A binder for this site on a TrkA family potassium uptake protein faces a mixed surface. The target's helices expose leucine and methionine side chains close to polar and acidic groups. Covering nonpolar atoms is generally favorable, but stripping water from a charge is costly unless a partner replaces it, and the binder has to manage both at once.

The structures and binding effects described here come from computation, and none was measured in a laboratory.

Target sequence: MVLTDRPILGPKHILIVGSGELGATTAKALVDQGNTVHVLDRTPGAFDRLPSGAVEEQRIIPVVGDGTSHDDLVRAGIREVDVFMSTMRNDSDNILSAQVAKHEFNVDVVVCRVDDPDLQSMYEELGLITIGATSLLVEVAVQTATA

Starting binder, an 88-residue minibinder: MTKIERRVRRFAAQMSDDAEVDRFFDAFVRLIRPYGRLSRRIRRLKPRMTEDQRRQMIALLQLAINSEPEERERYIARARALLAEVEA

A model of the two together, with the target as the first chain:
């Protein structure tokens, strides 16, 4: 069941910044749903986490670059994507790249990882859609332990 | 300290080092490009700003672009006032 009923129909074009565990796992799931995914990371070795078949078939397109760089975002295809996700380790980098995606490139759906709960709260007040991996894990763990 | 001043201070404090400040500064100056004269003036005066003033400018621009038009103009007015302080 889809959480958002009718915003966009058909396969999507997605840019994910970060090819760590979260970014690479998300890229795989999105490709398995029939989407095209670009993955941008500073470190070429980070792409080893990506499914090789999807990369060879150009369903996942790895791009070496800096997710906070305007030019690197353009090279990664940000002008042509429906969805942007920043999944880097540094909260400020994620916030910056997401704000650029939202306000400069007008990407329809922008999601950013923000692990620090205070920063997450601050930027959600501004309307930025955030994911907090630590907060979600804690919530699930507490629910499971006290169920 | 007013509620707006406290909010600006909170957003100004989030950046941890000079390189991060520079990246945020350059990005948000680009993002307020519809205010073209303001954008050019901010860029011209950047070298005369203290680090604290650069952080405040980033916070003001960030709050402006994420606000409804009426609230946005209040943050833009404060950005202009900050530039006047830099020039004085």
């Amino acid at each position: 069941m889809v959480l958002t009923d009718r915003p966009i129909l058909g396969p999507k074009h997605i840019l994910i910044v970060g090819s760590g565990e979260l970014g690479a796992t998300t890229a795989k799931a999105l490709v398995d749903q029939g989407n095209t995914v670009h993955v941008l990371d500073r470190t070429p070795g980070a792409f080893d986490r990506l499914p090789s078949g999807a990369v060879e078939e150009q369903r996942i397109i790895p791009v070496v670059g800096d997710g906070t760089s305007h030019d690197d975002l353009v090279r990664a295809g940000i002008r042509e994507v429906d969805v942007f996700m920043s999944t880097m380790r540094n909260d400020s980098d994620n916030i910056l790249s997401a704000q650029v995606a939202k306000h400069e490139f007008n990407v329809d759906v922008v999601v950013c990882r923000v692990d620090d709960p205070d920063l997450q709260s601050m930027y959600e007040e501004l309307g930025l859609i955030t994911i907090g991996a630590t907060s979600l894990l804690v919530e699930v763990a507490v629910q499971t332990a006290t169920a | 300290m007013t509620k707006i001043e406290r909010r600006v201070r909170r957003f100004a404090a989030q950046m941890s080092d000079d390189a991060e400040v520079d990246r945020f500064f350059d990005a948000f100056v680009r993002l307020i490009r519809p205010y073209g004269r303001l954008s050019r003036r901010i860029r011209r005066l950047k070298p005369r700003m203290t680090e604290d003033q650069r952080r405040q400018m980033i916070a003001l621009l960030q709050l402006a672009i994420n606000s409804e038009p009426e609230e946005r103009e209040r943050y833009i007015a404060r950005a202009r006032a900050l530039l006047a302080e830099v020039e004085a």

The binder meets the target mainly with its helices 1, 2 and 4. Each design mutates the running best, initially the starting binder, and is compared with it. All mutations are in the binder.

## Design 1: Position 7

R7→K shortens a basic side chain in helix 1 that only grazes target E125 and L126. Predicted affinity is essentially unchanged, and the starting binder stays. The lysine finds no lasting contact, so the swap probably exchanges one marginal residue for another.

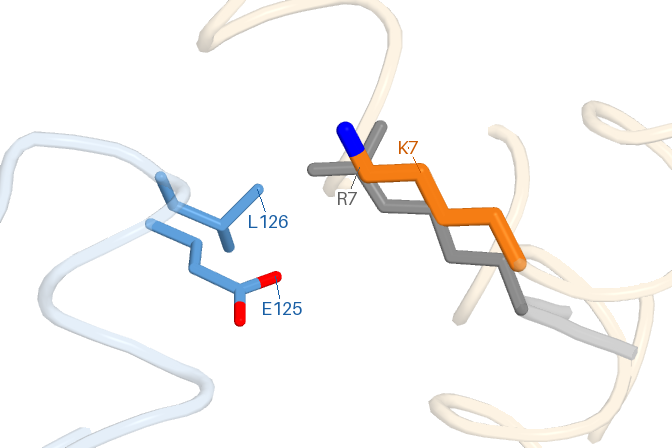
R7→K near target E125 and L126, with the old side chain gray, the new one orange and the target's residues blue. Here and below, any dashes link polar atoms that lie close in one sampled model; the text counts only contacts that most of the models share.

## Design 2: Positions 23 and 63

In R23→A + L63→E, the helix 2 arginine forms a salt bridge with target D93, while the helix 4 leucine brushes target L126. The pair is expected to reduce affinity sharply and is dropped. No reliable binding arrangement emerges. Losing the charge pair could be responsible, as could placing a carboxylate near a nonpolar surface.

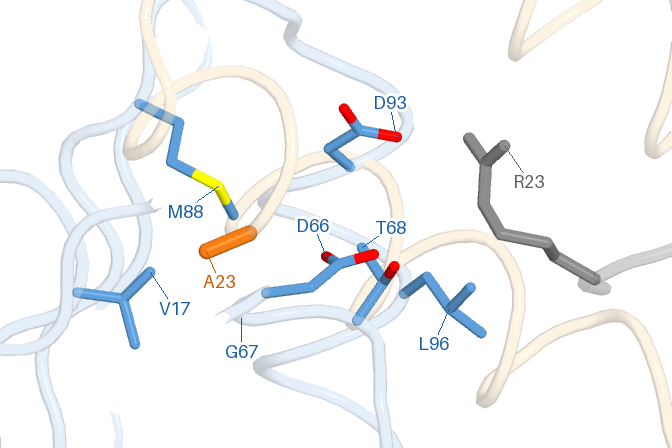
R23→A, overlaid on the earlier design's pose, with target residues including T68, D93 and L96.

## Design 3: Position 10

R10→A trims a helix 1 arginine that rests against target M122. Predicted affinity is higher, and this becomes the running best.

The alanine makes no stable contact, but its neighbors shift. Binder I4 now packs against target E125 and L126, and binder R7 hydrogen-bonds to the backbone of target D118. Meanwhile, binder F11 leaves target L126 and binder Q14 leaves target Y123. Removing a bulky charge from beside the methionine may let helix 1 settle more favorably.

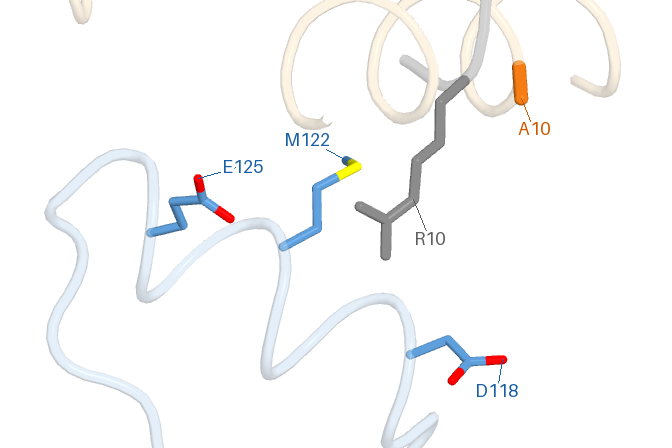
R10→A with target D118, M122 and E125.

## Design 4: Positions 7 and 62

Next comes R7→K + Q62→L. Binder R7 now hydrogen-bonds to target S121 and the D118 backbone and lies against M122. Binder Q62, in helix 4, packs on and hydrogen-bonds to target Y123. The combination is expected to enhance affinity, and both mutations are carried forward.

K7 keeps the target S121 and M122 contacts and adds a salt bridge to E125. L62 packs against target Q99 and L126. Elsewhere, binder F11 reaches target I95 and binder L31 reaches target Q99. Either the charge pair or the nonpolar packing could explain the gain. R7→K made no difference earlier, but its surroundings have since changed.

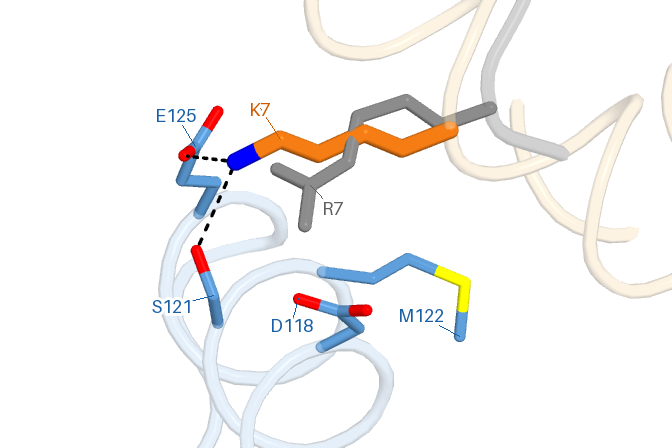
R7→K with target D118, S121, M122 and E125.

## Design 5: Position 31

L31→S puts a small polar residue in helix 2, where leucine packs against target Q99, H103 and E104. This is expected to hurt badly and is not kept. Serine makes only glancing contact with target H103 and E104. Even polar side chains offer carbon surfaces to pack against, and serine is probably too small to cover them.

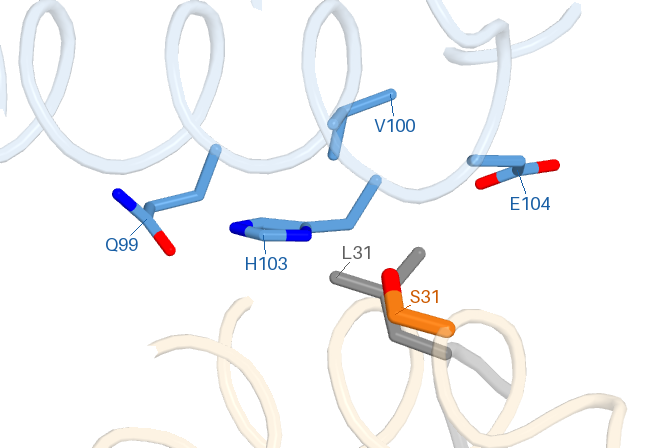
L31→S with target Q99, V100, H103 and E104.

## Design 6: Positions 9, 39, 65 and 84

Of the residues changed in R9→A + S39→Q + I65→M + A84→D, only I65 in helix 4 has a steady target contact, with H103. Together they are expected to help, and the set becomes the running best.

M65 still packs on target H103, and the other new residues stay off the interface. Binder F28 gains contact with target L96, and binder R33 forms a salt bridge to target E104. Flexible methionine may fit the histidine better, but the distant mutations could also act through the binder's fold or charge.

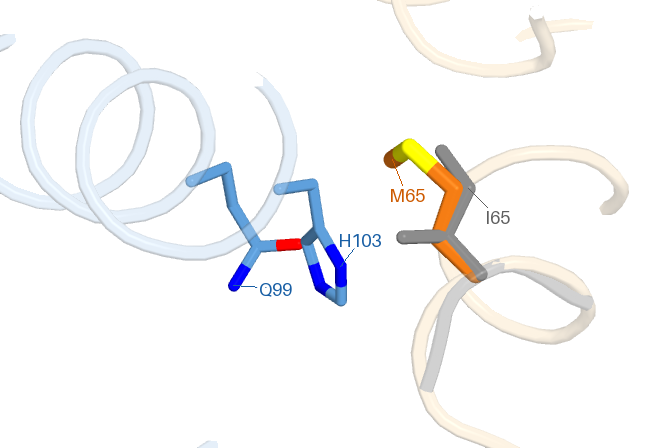
I65→M with target Q99 and H103.

## Design 7: Positions 7 and 24

K7→L + F24→L replaces the lysine that contacts target S121, M122 and E125, along with a helix 2 ring lying on target S92 and L96. Predicted affinity is much lower, so neither is kept.

L7 retains only target M122, and binder I4 loses its packing, although binder R6 takes over the salt bridge to target E125. L24 touches the same residues as the phenylalanine. A shifted helix 1 or thinner coverage at position 24 could account for the drop.

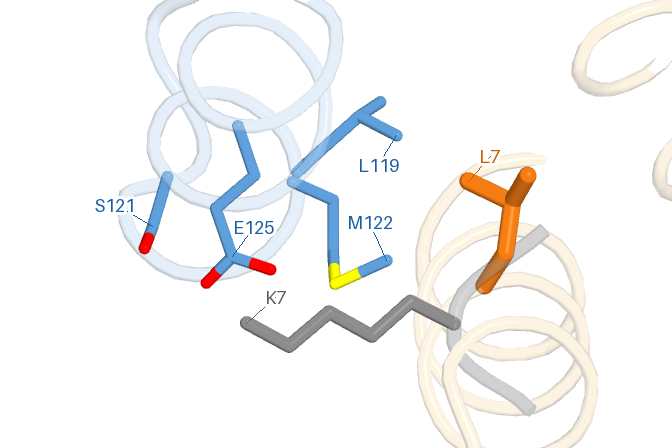
K7→L with target L119, S121, M122 and E125.

## Design 8: Positions 3, 24, 31 and 33

In K3→R + F24→Y + L31→V + R33→A, binder K3 and R33 form salt bridges to target E125 and E104, respectively. Binder F24 covers target S92 and L96, and binder L31 spans target Q99, V100, H103 and E104. The set is expected to reduce affinity, and the running best stands.

Both salt bridges disappear, and V31 reaches only target H103. Y24 keeps its packing and adds hydrogen bonding to the target backbone, which apparently cannot offset the combined losses.

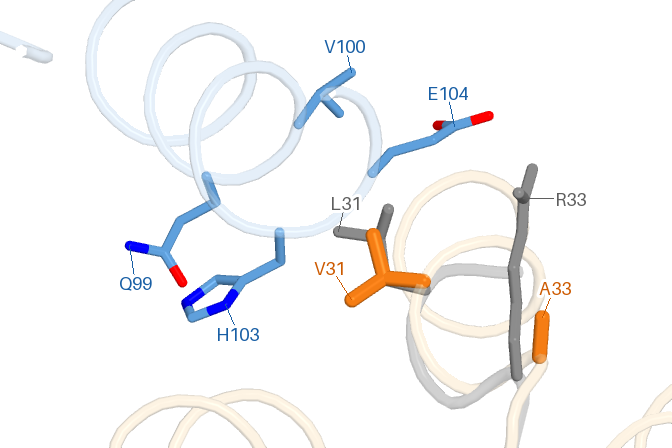
L31→V and R33→A with target Q99, V100, H103 and E104.

## Design 9: Positions 4 and 24

I4→M + F24→K alters the helix 1 isoleucine on target M122, E125 and L126, and the ring on target S92 and L96. A large fall in predicted affinity rules the pair out.

M4 barely reaches target L126. K24 remains against target S92 and L96 and gains a salt bridge to D93. That bridge may not repay the loss of an aromatic surface, though weaker packing at position 4 is an equally plausible cause.

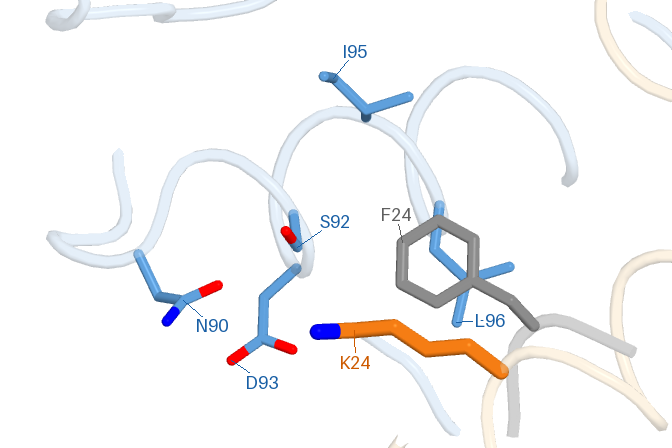
F24→K with target N90, S92, D93, I95 and L96.

## Design 10: Positions 20, 23, 28 and 33

E20→R + R23→Y + F28→W + R33→D changes helix 2 and the following loop. Binder E20 hydrogen-bonds to target S92 near the like charge of D93, and binder F28 packs on target L96 and Q99. The arginines pair with target D93 and E104. The changes are expected to hurt severely and are discarded.

The complex cannot be modelled with confidence. Arginine at position 20 might relieve repulsion, but the design removes the original partners of both target acids, puts an aspartate near one, and may crowd the interface with tryptophan.

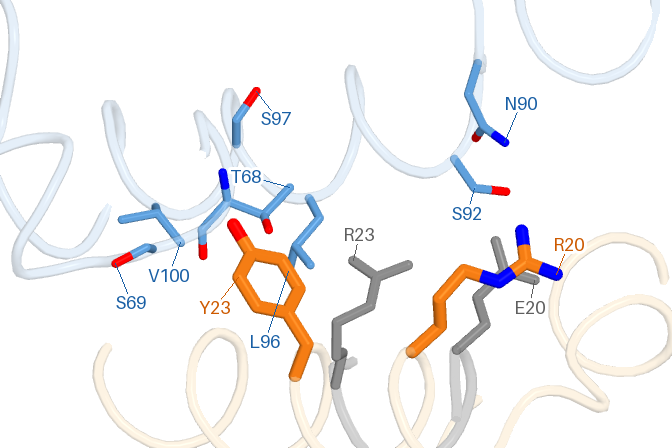
R23→Y and E20→R, overlaid on the earlier design's pose, with target residues including T68, N90, S92 and L96.

## Design 11: Positions 31 and 68

L31→K + E68→L changes the leucine covering target Q99, V100, H103 and E104, plus a loop glutamate with no lasting target contact. Predicted affinity drops steeply, and the pair is set aside.

K31 packs on target V100 and H103 without forming a salt bridge to nearby E104, while L68 stays off the target. An unpaired charge in a spot suited to nonpolar packing is the likelier cause, though it is not tested alone.

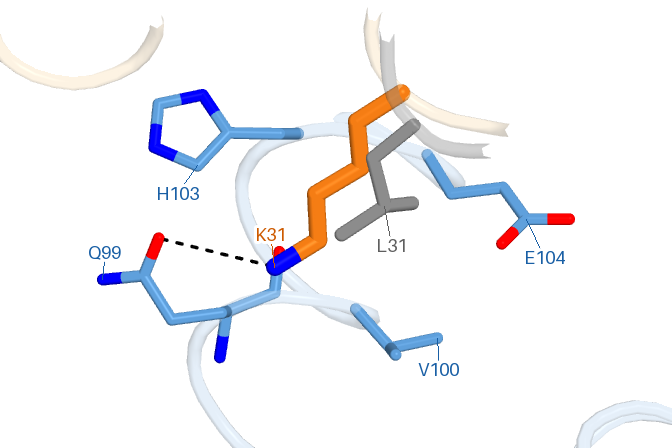
L31→K with target Q99, V100, H103 and E104.

## Design 12: Positions 4, 8, 24 and 28

In I4→S + V8→A + F24→Y + F28→V, the helix 1 residues both touch target M122 and L126, while the helix 2 rings flank target L96. This design is expected to reduce affinity greatly and goes no further. It yields no dependable pose, plausibly because nonpolar bulk is removed from both helices at once.

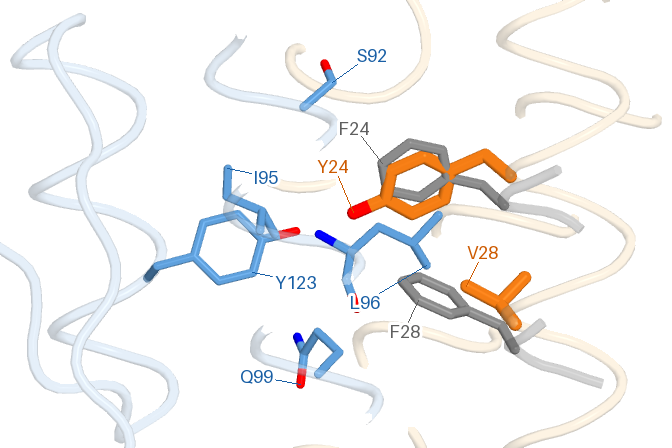
F24→Y and F28→V with target S92, I95, L96, Q99 and Y123.

## Design 13: Positions 31 and 66

L31→V + N66→G shrinks the leucine on target Q99, V100, H103 and E104, and a helix 4 asparagine that hydrogen-bonds to target Q99 and H103 and packs on L126. Predicted affinity is far lower, leaving the running best in place.

V31 keeps only target H103 and E104, and G66 loses the hydrogen bonds. Glycine also tends to destabilize helices. The loss exceeds that of design 8, which shares V31, suggesting a role for N66 without isolating it.

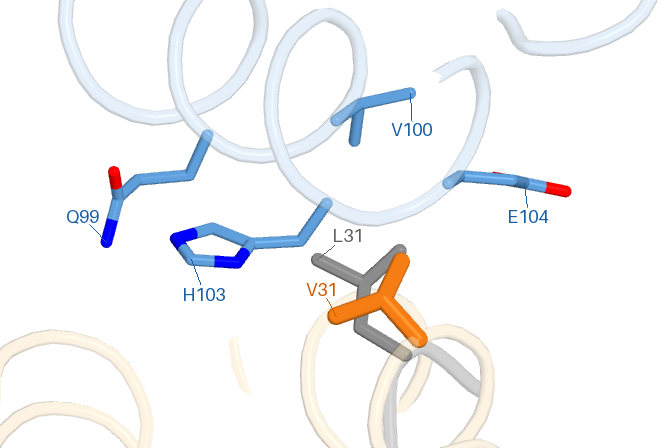
L31→V with target Q99, V100, H103 and E104.

## Design 14: Position 11

F11→L replaces a helix 1 ring nestled against target I95, L119 and M122. The mutation is expected to hurt considerably, so phenylalanine stays. Leucine keeps target L119 and M122 but trades I95 for Y123. Since both side chains are nonpolar, the ring's size and flat shape probably matter for bridging these target helices.

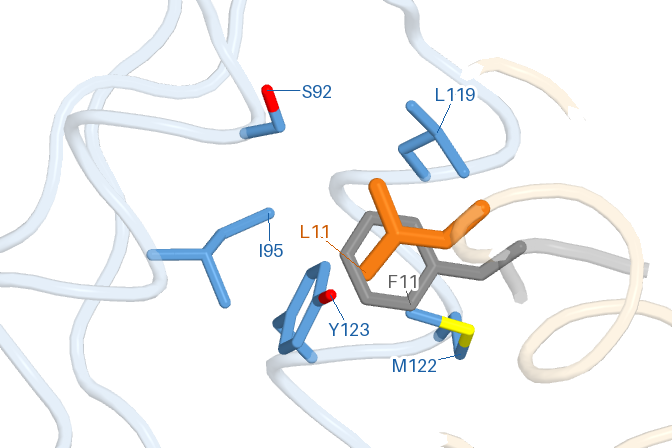
F11→L with target S92, I95, L119, M122 and Y123.

## Design 15: Positions 30 and 65

R30→Y + M65→Y replaces a helix 2 arginine paired with target E104 and the methionine on target H103. Predicted affinity is much lower, and neither tyrosine is retained.

Y30 packs on target H70 and E104, with a hydrogen bond replacing the salt bridge. Y65 packs on target H103 and hydrogen-bonds to it through its own backbone. Binder L31 loses target Q99 and V100. The lost charge pair or poorly fitting rings may outweigh the new contacts.

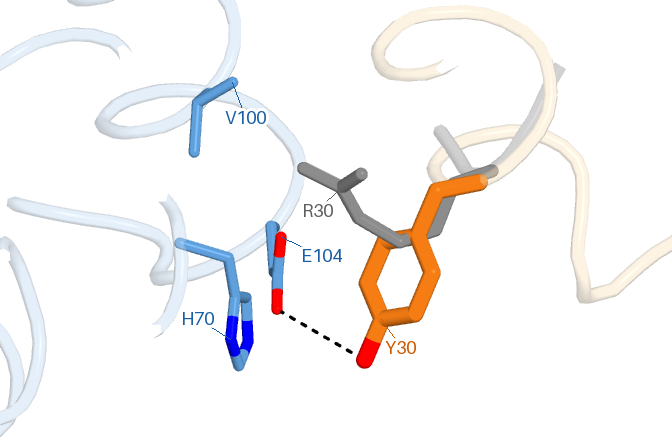
R30→Y with target H70, V100 and E104.

## Design 16: Position 65

M65→D substitutes a short acid for the methionine lying against target H103. It is expected to reduce affinity substantially and is dropped. Aspartate scarcely touches the histidine, and binder V8, F28 and L31 each lose some packing. The ring seems to favor a nonpolar neighbor, as both isoleucine and methionine provide.

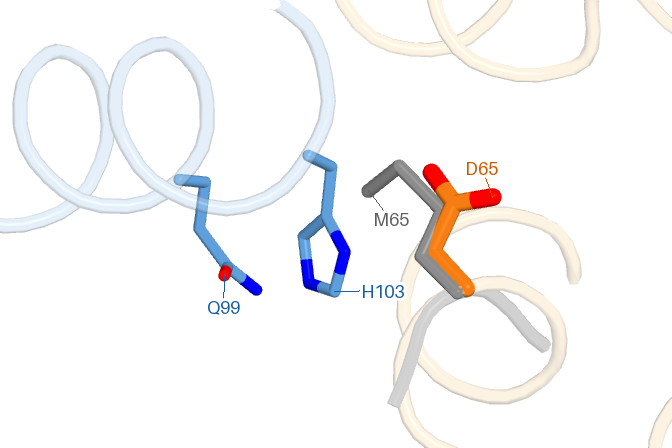
M65→D with target Q99 and H103.

## Design 17: Position 31

L31→I moves the branch point of the side chain covering target Q99, V100, H103 and E104. Predicted affinity holds about level, and leucine stays. I31 touches only target H103 and E104, and binder R33 loses its salt bridge, so the contacts do not explain the tolerance. Preserving nonpolar volume, which serine, valine and lysine do not, may be what counts.

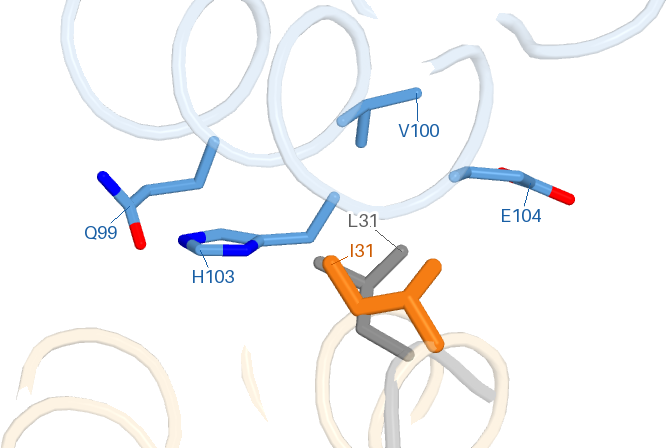
L31→I with target Q99, V100, H103 and E104.

## Design 18: Position 4

I4→L exchanges isomers at the position touching target M122, E125 and L126. It is expected to leave affinity about the same, and the running best is unchanged. L4 keeps target E125 and L126 but loses M122, and binder V8 loses target L126. Similar nonpolar bulk appears sufficient here.

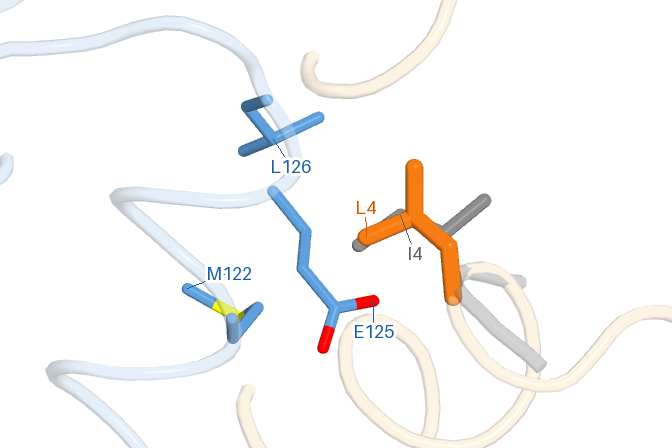
I4→L with target M122, E125 and L126.

## What this target wants

The overall best is design 6, which carries R7→K + R9→A + R10→A + S39→Q + Q62→L + I65→M + A84→D. Its modelled interface is confident, and its predicted affinity is far higher than the starting binder's.

Final binder: MTKIERKVAAFAAQMSDDAEVDRFFDAFVRLIRPYGRLQRRIRRLKPRMTEDQRRQMIALLLLAMNSEPEERERYIARARALLDEVEA

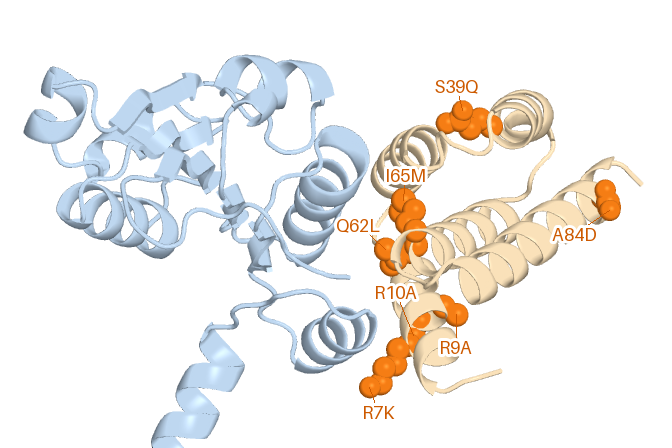
The final complex, with the target pale blue, the binder pale orange and the side chains that differ from the start shown as orange spheres.

The predictions favor well-fitted nonpolar packing bordered by positive charges. The clearest preferences, each tested alone, are for phenylalanine at binder position 11 against target I95, L119 and M122, leucine or isoleucine at 31 against target H103 and E104, and methionine over aspartate at 65. Position 10 does better with alanine than arginine, and position 4 accepts isoleucine or leucine.

Combined mutations give less certain support to binder V8 and L62 near target L126, F24 and F28 around target L96, and N66 as a hydrogen-bond partner for target Q99 and H103. They also favor basic residues facing the target's acids: binder K3 and K7 at E125, R23 at D93, and R30 and R33 at E104.

The predictions argue against shrinking the main nonpolar side chains, putting charges in their place, or removing several salt bridges together. A new hydrogen bond or charge pair is not expected to help if it comes at the cost of that packing.